Engineer: The target is a bacterial AraC-type transcription regulator ligand-binding domain-containing protein, possibly just one domain of it: MKSPTTVINLLADLPADSPEEVVSVLLAVPGLRVERIVSTGQASPPGFYYDQPQAEWVAVLAGSADLRFADETEPQHLVAGDAVLIAAHRRHRVDRTESPTIWLAIHFGPDGELVEAG

The starting antibody Fv, numbered sequentially along each chain, is: VH: EVQLQQSGAELVKPGASVKLSCTASGFTITSYFIHWVKQRPEQGLEWIGRIKLGRDDLKYDPKFQGKATITADTSSNTAYLQLSSLTSEDTAVYYCARGRGIFYWGQGTTLTVSS VL: DIVLTQSQKFMSTSVGDRVSVTCKASQNIEKYLAWYQQKPGQSPKALIYSASKRMSGVPDRFTGSGSGTDFTLTISNVQSEDLAEYFCQQYYDDSLTFGGGTKLEIK

Modelled complex:
Amino acid sequence: MKSPTTVINLLADLPADSPEEVVSVLLAVPGLRVERIVSTGQASPPGFYYDQPQAEWVAVLAGSADLRFADETEPQHLVAGDAVLIAAHRRHRVDRTESPTIWLAIHFGPDGELVEAG
Amino acid sequence: EVQLQQSGAELVKPGASVKLSCTASGFTITSYFIHWVKQRPEQGLEWIGRIKLGRDDLKYDPKFQGKATITADTSSNTAYLQLSSLTSEDTAVYYCARGRGIFYWGQGTTLTVSS
Amino acid sequence: DIVLTQSQKFMSTSVGDRVSVTCKASQNIEKYLAWYQQKPGQSPKALIYSASKRMSGVPDRFTGSGSGTDFTLTISNVQSEDLAEYFCQQYYDDSLTFGGGTKLEIK
């Protein structure tokens, strides 16, 4: 039996404020995971950095955020329409998010060579 | 519903090793930090360490370096805590928990180390 | 390590009363403090995050206050089901620590 087409609106059905960002897995296959992340003002605690084994391509669909890389002196100021590639193991943190900020995140790998687009 | 289901009580002899499990439902384990916490009545709650996105995003409290090994299996949505060279000091209830600040807890696993 | 001190290990109160549980941090942790309730035989349950924000489903008689180094959990109109141990926990830095706990008895 064939399933009907499912259309989702990534900008709708936003969660209420919560102690942490709300992550919804949109698609997962071997080597690839697509998530919607909704931030409601969360920021990384002082001294905290992510260090991920998979690369992450992330786009801001709504709102704004400050993404800080440990190897840069200034944060990247991201607004709706901005996207950035976070290389595997590149230490980063989120200094600030607007409430709400909606991210589309694509995690991929395994570890290995990344073929740069455009 | 966020739920963390932990494995059942263990009775083990000194010197052995044990592997405790924590299976998530209502969320994907790789999307969040999973922590392990030890509780003894007289010593309170002690943070053991955390894992996210595999082994490279691991941190342990120095007191548990060499004692504890935290792993995760994404295909089973399960985190694990392995404790080695068990002594009576390892007798405790062990919790897994989810969150940047540990906001969601499993039900706990009682480990008893007795000769 | 950031040390959290709950100076009262035991407190006794009556249904309908107001009680305050205190937590003092060894350094400024801003508002990165959570409060937990652990009823006998159960795992901890989060009540408060960011020092003063209630988790979903937590009754409004539980309020958190403070910032920096001094924090308070206040339970107004205490109910019999509030019999529990209450812990503070900091998530200011990358190593998490817990207060020693305060056991609340209901007369």

Analyst: All structures and binding effects here are computed estimates, untested by experiment.

Engineer: Does VL Tyr49→Ile make the antibody a less effective binder in the predictions?

Analyst: Yes, less effective. This framework tyrosine rests against the target's Ser18 and Pro19, and with isoleucine the complex cannot be placed reliably. Aromatic rings stack well on proline, which a shorter, branched side chain may not reproduce.

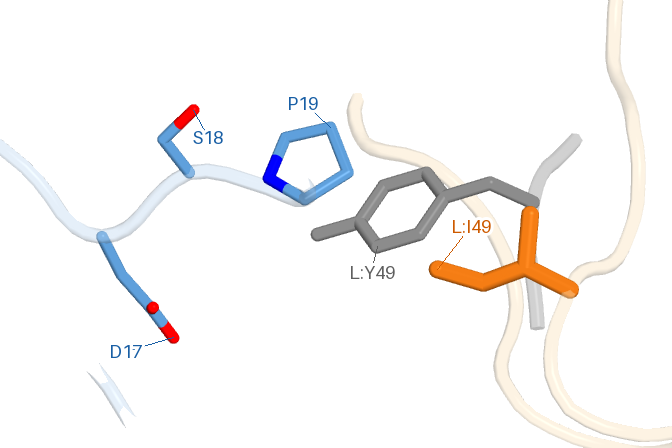
VL Tyr49→Ile near target Asp17, Ser18 and Pro19, with the old side chain gray, the new one orange and target residues blue. Throughout, dashed lines are the polar contacts of just the one model drawn; the text goes by what most predictions agree on, which may be fewer bonds.

Engineer: True or false: VL Tyr32→Asn is predicted to bind less tightly than the running best.

Analyst: True, less tightly. In CDR-L1, the tyrosine covers target Pro45 and Pro46. Small, polar asparagine probably offers those rings too little surface, though its pose is uncertain.

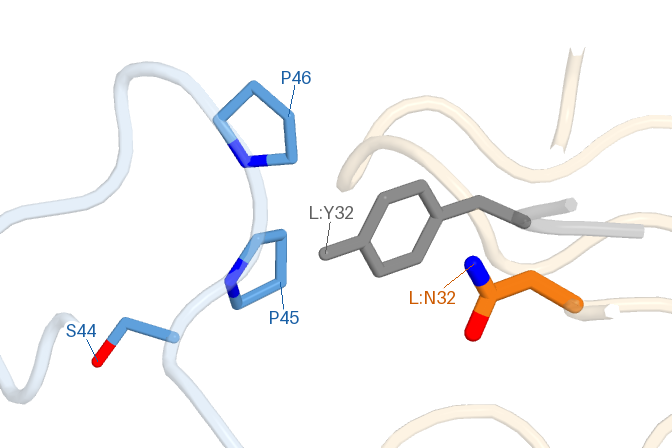
VL Tyr32→Asn beside target Ser44, Pro45 and Pro46.

Engineer: Would you expect VH Asp57→Asn/VH Arg98→Lys/VL Glu30→Ala/VL Tyr92→Trp to loosen the hold?

Analyst: Yes, the predicted hold loosens. Beforehand, VH Arg98 forms a salt bridge with target Glu20, VL Tyr92 lies against target Pro46, VL Glu30 grazes that proline, and VH Asp57 has no regular partner. No dependable pose emerges, and no single swap can be blamed.

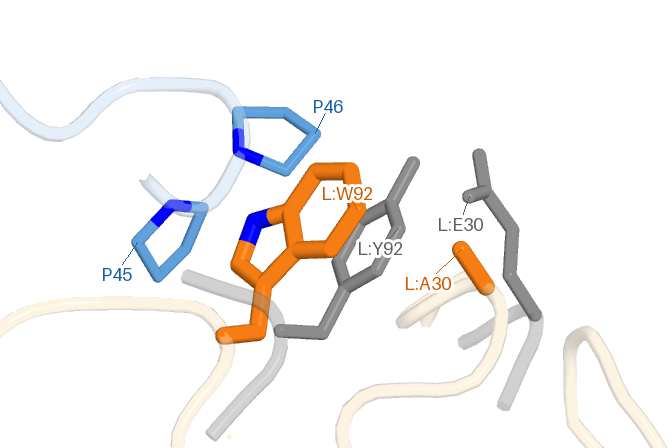
VL Tyr92→Trp/VL Glu30→Ala near target Pro45 and Pro46.

Engineer: What happens to binding with VH Asp56→Phe/VH Ile102→Ala?

Analyst: It likely rises sharply, making this the running best. In CDR-H2, the aspartate only brushes target Asp51 and Pro53, whereas phenylalanine settles against Pro53 and Gln54. In CDR-H3, alanine reaches target Pro19, which isoleucine does not steadily contact.

VH Lys52 and the VH Gly54 backbone gain hydrogen bonds to target Tyr50 and Arg33, respectively, and VH Arg55 meets target His107. VH Arg100 lets go of target Pro45, and VH Phe103 of Pro19. Trading an acid for a ring beside proline plausibly helps, but the swaps share the credit.

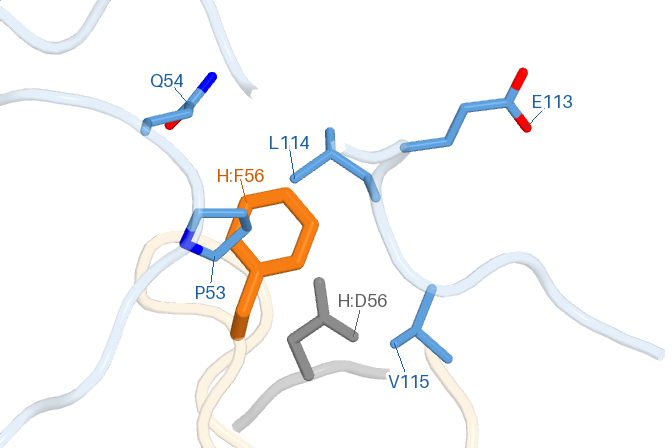
VH Asp56→Phe with target Pro53, Gln54, Glu113, Leu114 and Val115, the old binder overlaid on the new pose.

Engineer: Does VH Gly99→Met reduce predicted binding?

Analyst: Yes, drastically. This CDR-H3 glycine just skims target Glu20, and methionine leaves no trustworthy pose. The loop may need glycine's flexibility or lack room for a side chain.

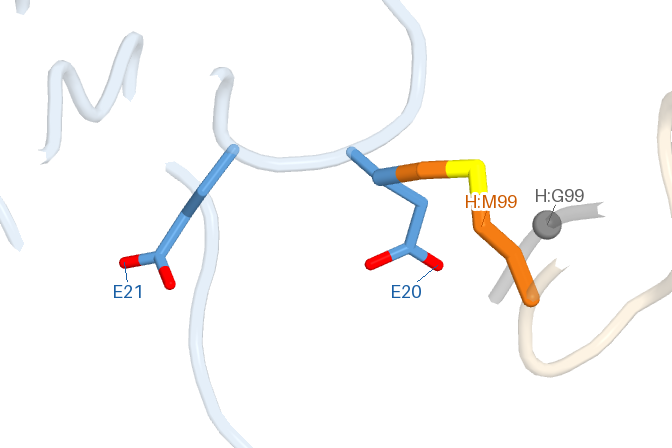
VH Gly99→Met near target Glu20 and Glu21.

Engineer: True or false: VH Arg98→His weakens modeled binding.

Analyst: True, and by a lot. Histidine is shorter than arginine and mostly uncharged, so it probably cannot sustain the salt bridge to target Glu20. Its own contacts are unresolved.

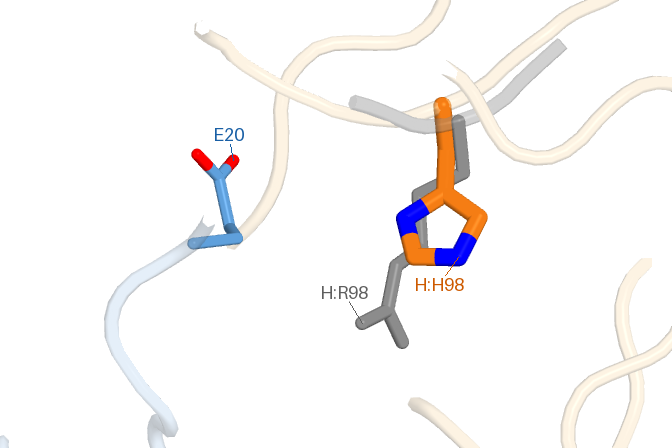
VH Arg98→His beside target Glu20.

Engineer: Would you expect VH Leu53→Gln to loosen the hold?

Analyst: No, the predicted hold tightens, and this becomes the running best. Neither side chain consistently touches the target, but nearby VH Asp57 now meets target Phe48. CDR-H2 may settle differently, though the contacts offer no direct explanation.

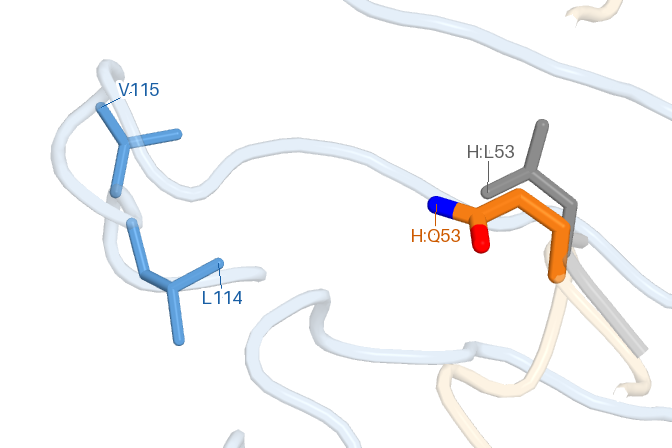
VH Leu53→Gln with target Leu114 and Val115.

Engineer: What happens to binding with VL Tyr49→Glu?

Analyst: It likely falls steeply. The ring against target Ser18 and Pro19 is gone, and the pose becomes unreliable. Since isoleucine also scores a loss here, the ring itself seems valuable, and glutamate may additionally be repelled by target Asp17.

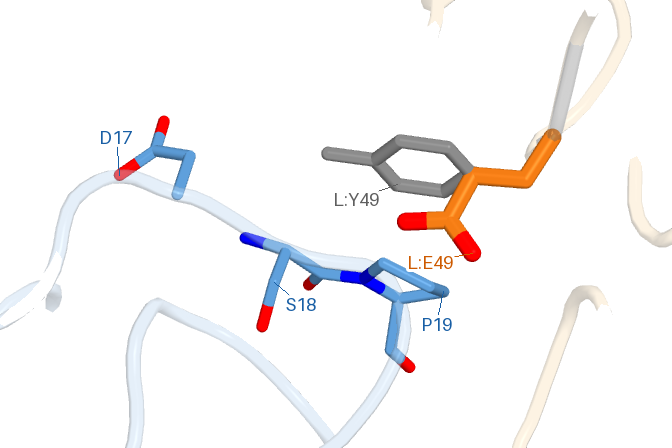
VL Tyr49→Glu near target Asp17, Ser18 and Pro19, the variant overlaid on the earlier pose.

Engineer: Does VH Arg55→Val make the binder less effective in the model?

Analyst: No, it is about equally effective, so the running best stands. Arginine contacts target Tyr50 and His107 and forms a salt bridge with target Glu56. Valine touches Tyr50 and Gln52 instead, while VH Lys52 loses its hydrogen bond to Tyr50. The salt bridge appears dispensable.

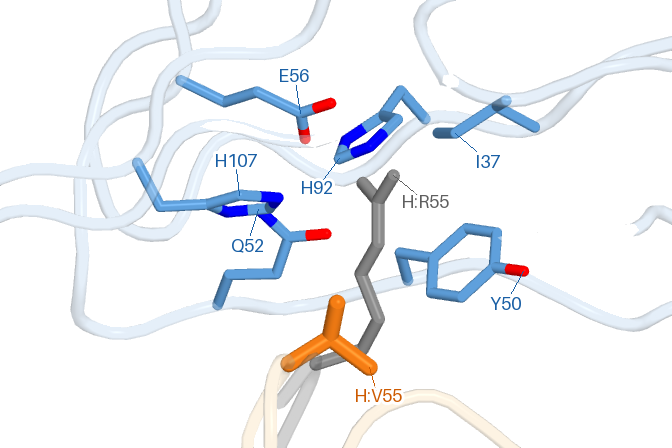
VH Arg55→Val among target Tyr50, Gln52, Glu56 and His107.

Engineer: True or false: VH Lys52→Tyr/VH Phe56→Asp/VH Arg100→Met/VL Asp94→Glu is predicted to bind less tightly.

Analyst: True, far less tightly. VH 52 loses its hydrogen bond to target Tyr50, and VH 56 keeps target Pro53 but drops Gln54. VH Phe33 and VH Arg55 also part from target Tyr50 and His107, respectively.

Methionine gains a firmer contact with target Pro45, VH Arg55 hydrogen-bonds to target Gln52, and VL 94 still only grazes target Phe48. The losses seem to outweigh these gains, though each swap's share is unknown.

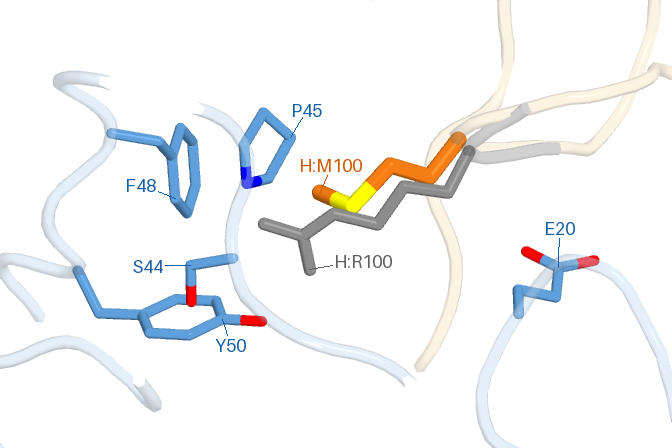
VH Arg100→Met near target Glu20, Pro45, Phe48 and Tyr50.

Engineer: Would you expect VH Phe56→Val/VH Arg98→Leu/VH Arg100→Lys/VH Tyr104→Ile to loosen the hold?

Analyst: Yes, the predicted hold loosens greatly, with no credible pose. The design gives up the ring against target Pro53 and Gln54 and the arginine paired with target Glu20, while VH Arg100 and VH Tyr104 have only glancing contacts to lose. Removing the salt bridge is a plausible cause, given the histidine result, but is not isolated here.

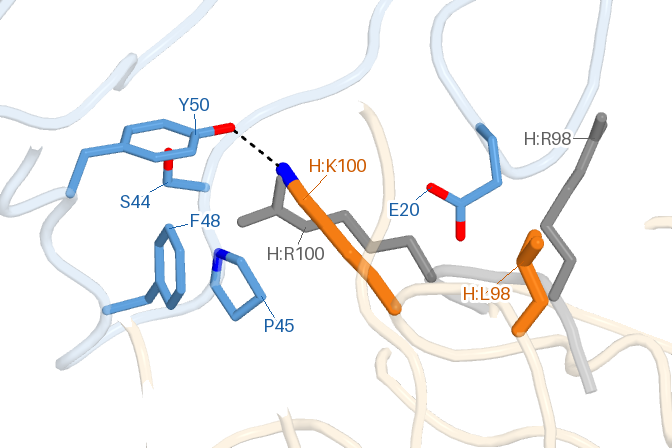
VH Arg100→Lys/VH Arg98→Leu near target Glu20, Pro45, Phe48 and Tyr50.

Engineer: What happens to binding with VL Tyr32→Trp?

Analyst: It likely goes up, and this is the new running best. By now the tyrosine only brushes target Pro46, whereas tryptophan spans Ser44, Pro45 and Pro46. VH Arg55 gains a hydrogen bond to target Gln52, and VH Asp57 leaves target Phe48. Taken with the asparagine result, this suggests the proline pair rewards a broad aromatic face.

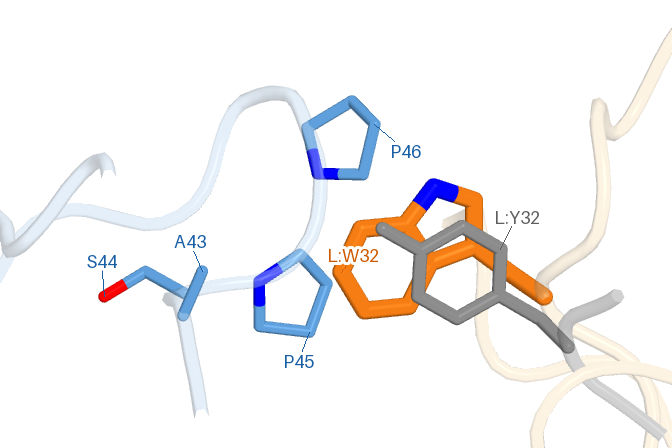
VL Tyr32→Trp beside target Ala43, Ser44, Pro45 and Pro46.

Engineer: Does VH Arg55→Tyr reduce predicted binding?

Analyst: No, it is about level, so arginine stays. Tyrosine retains target Tyr50 and His107, and trades arginine's bonds to Gln52 and Glu56 for hydrogen bonds to Glu35 and His107. VL Trp32 slips off target Ser44. The exchange looks even.

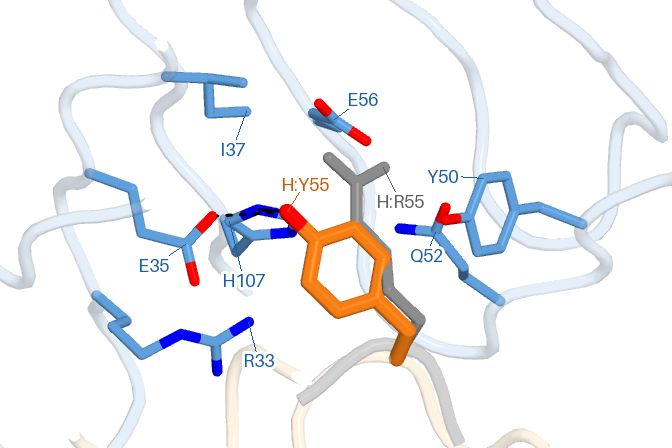
VH Arg55→Tyr among target Glu35, Tyr50, Gln52, Glu56 and His107.

Engineer: True or false: VH Arg55→Ala/VH Phe56→Lys weakens modeled binding.

Analyst: True, severely. Alanine touches only target Gln52, and lysine only target Pro53. VH Lys52 loses its bond to target Tyr50 and VH Arg100 leaves target Phe48, although VL Tyr92 gains a backbone hydrogen bond with target Gly47. Because VH 55 tolerates valine and tyrosine, I suspect the missing phenylalanine, but alanine could simply be too small.

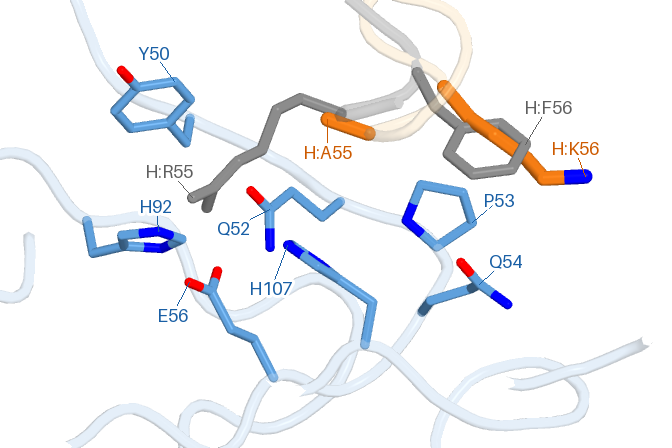
VH Arg55→Ala/VH Phe56→Lys near target Tyr50, Gln52, Pro53, Gln54 and His107.

Engineer: Would you expect VH Arg55→Tyr/VH Arg100→Phe/VH Ala102→Met/VL Glu30→Asp to loosen the hold?

Analyst: No, the predicted hold tightens, and this takes over as the running best. VH Tyr55 again hydrogen-bonds to target Glu35 and lies against Tyr50 and His107. VH Phe100 covers both target Pro45 and Phe48, where arginine reaches only Phe48. VH Met102 and VL Asp30 have no lasting contacts, and VH Phe103 takes over target Pro19.

VH Thr30 and VH Ser31 replace VH Gly54 in bonding to target Arg33, while VH Tyr32 leaves target Glu20. The tyrosine swap alone is neutral, so the new phenylalanine is an appealing explanation, though an unproven one.

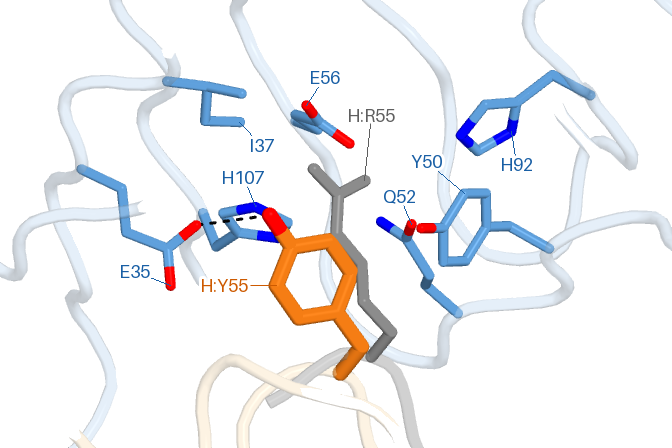
VH Arg55→Tyr among target Glu35, Tyr50, Glu56 and His107.

Engineer: What happens to binding with VH Tyr104→Ile?

Analyst: It likely goes down. The tyrosine only grazes target Pro19 and Glu20, and isoleucine loses even that. Neighboring VH Phe103 also leaves both residues, while VH Met102 picks up Pro19. The tyrosine may help by positioning CDR-H3.

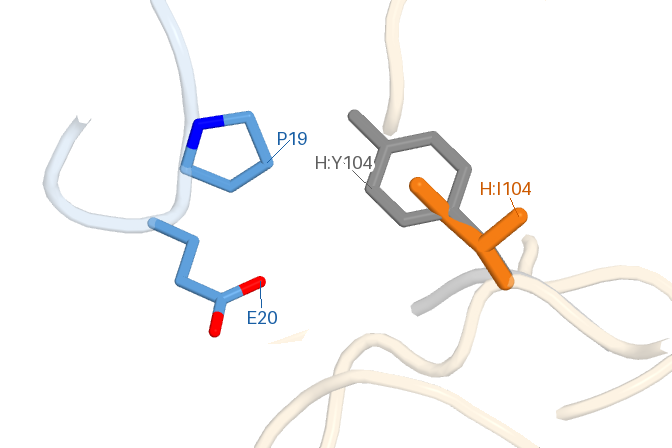
VH Tyr104→Ile near target Pro19 and Glu20.

Engineer: Does VH Ser31→Arg make the binder less effective in the model?

Analyst: Yes, much less effective. This CDR-H1 serine nestles against target Val23 and hydrogen-bonds to Arg33 and Glu35 on the target's strands. Arginine yields no reliable pose, perhaps because it is too bulky and brings positive charge close to Arg33.

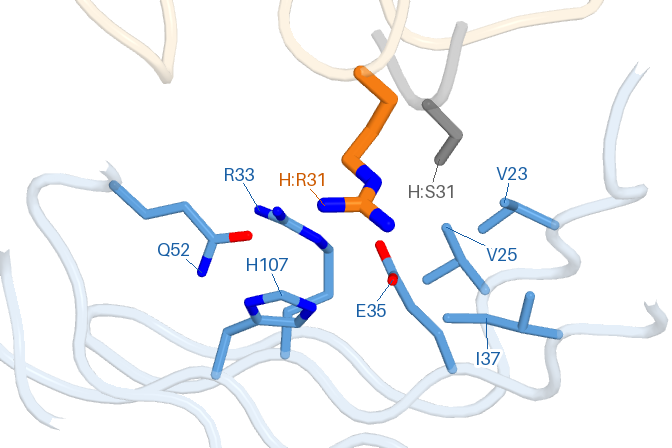
VH Ser31→Arg near target Val23, Val25, Arg33 and Glu35.

Engineer: True or false: VH Phe100→Met/VH Tyr104→His is predicted to bind less tightly than the running best.

Analyst: True, less tightly. Methionine keeps target Pro45 but loses Phe48, and histidine skims target Glu20 without reaching Pro19. Either swap could be responsible.

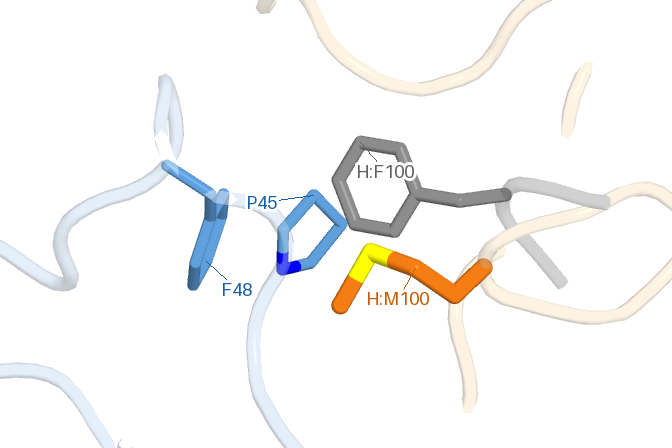
VH Phe100→Met beside target Pro45 and Phe48.

Engineer: Which design is best overall?

Analyst: The one carrying VH Leu53→Gln/VH Arg55→Tyr/VH Asp56→Phe/VH Arg100→Phe/VH Ile102→Met/VL Glu30→Asp/VL Tyr32→Trp. It has a confidently modeled interface and is predicted to bind far better than the start: VH: EVQLQQSGAELVKPGASVKLSCTASGFTITSYFIHWVKQRPEQGLEWIGRIKQGYFDLKYDPKFQGKATITADTSSNTAYLQLSSLTSEDTAVYYCARGFGMFYWGQGTTLTVSS VL: DIVLTQSQKFMSTSVGDRVSVTCKASQNIDKWLAWYQQKPGQSPKALIYSASKRMSGVPDRFTGSGSGTDFTLTISNVQSEDLAEYFCQQYYDDSLTFGGGTKLEIK

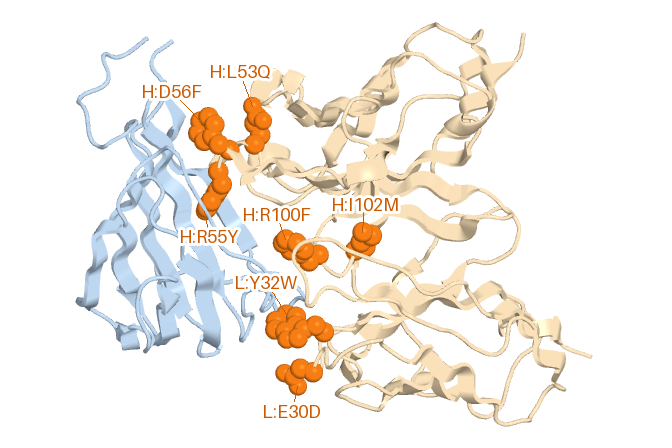
The final complex, with the target pale blue, the binder pale orange and side chains that differ from the start as orange spheres.

Engineer: What does this target want from a binder?

Analyst: The predictions favor aromatic rings against its loop prolines: VL Tyr49 and VH Phe103 at Pro19, VL Trp32 and VL Tyr92 at the Pro45–Pro46 stretch, VH Phe100 across Pro45 and Phe48, and VH Phe56 at Pro53. The evidence is cleanest for VL 32 and VL 49, where swaps are made singly.

They also favor precise polar partners: VH Arg98 for target Glu20, and a small hydrogen-bonding serine at VH 31 for target Arg33 and Glu35. VH Gly99 and VH Tyr104 seem worth keeping despite their light contacts, and glutamine beats leucine at VH 53 for unclear reasons. VH 55 is permissive, accepting arginine, valine or tyrosine.

The predictions argue against replacing the proline-facing rings with smaller or charged side chains, adding bulk at VH 31 or VH 99, and disturbing the salt bridge to target Glu20.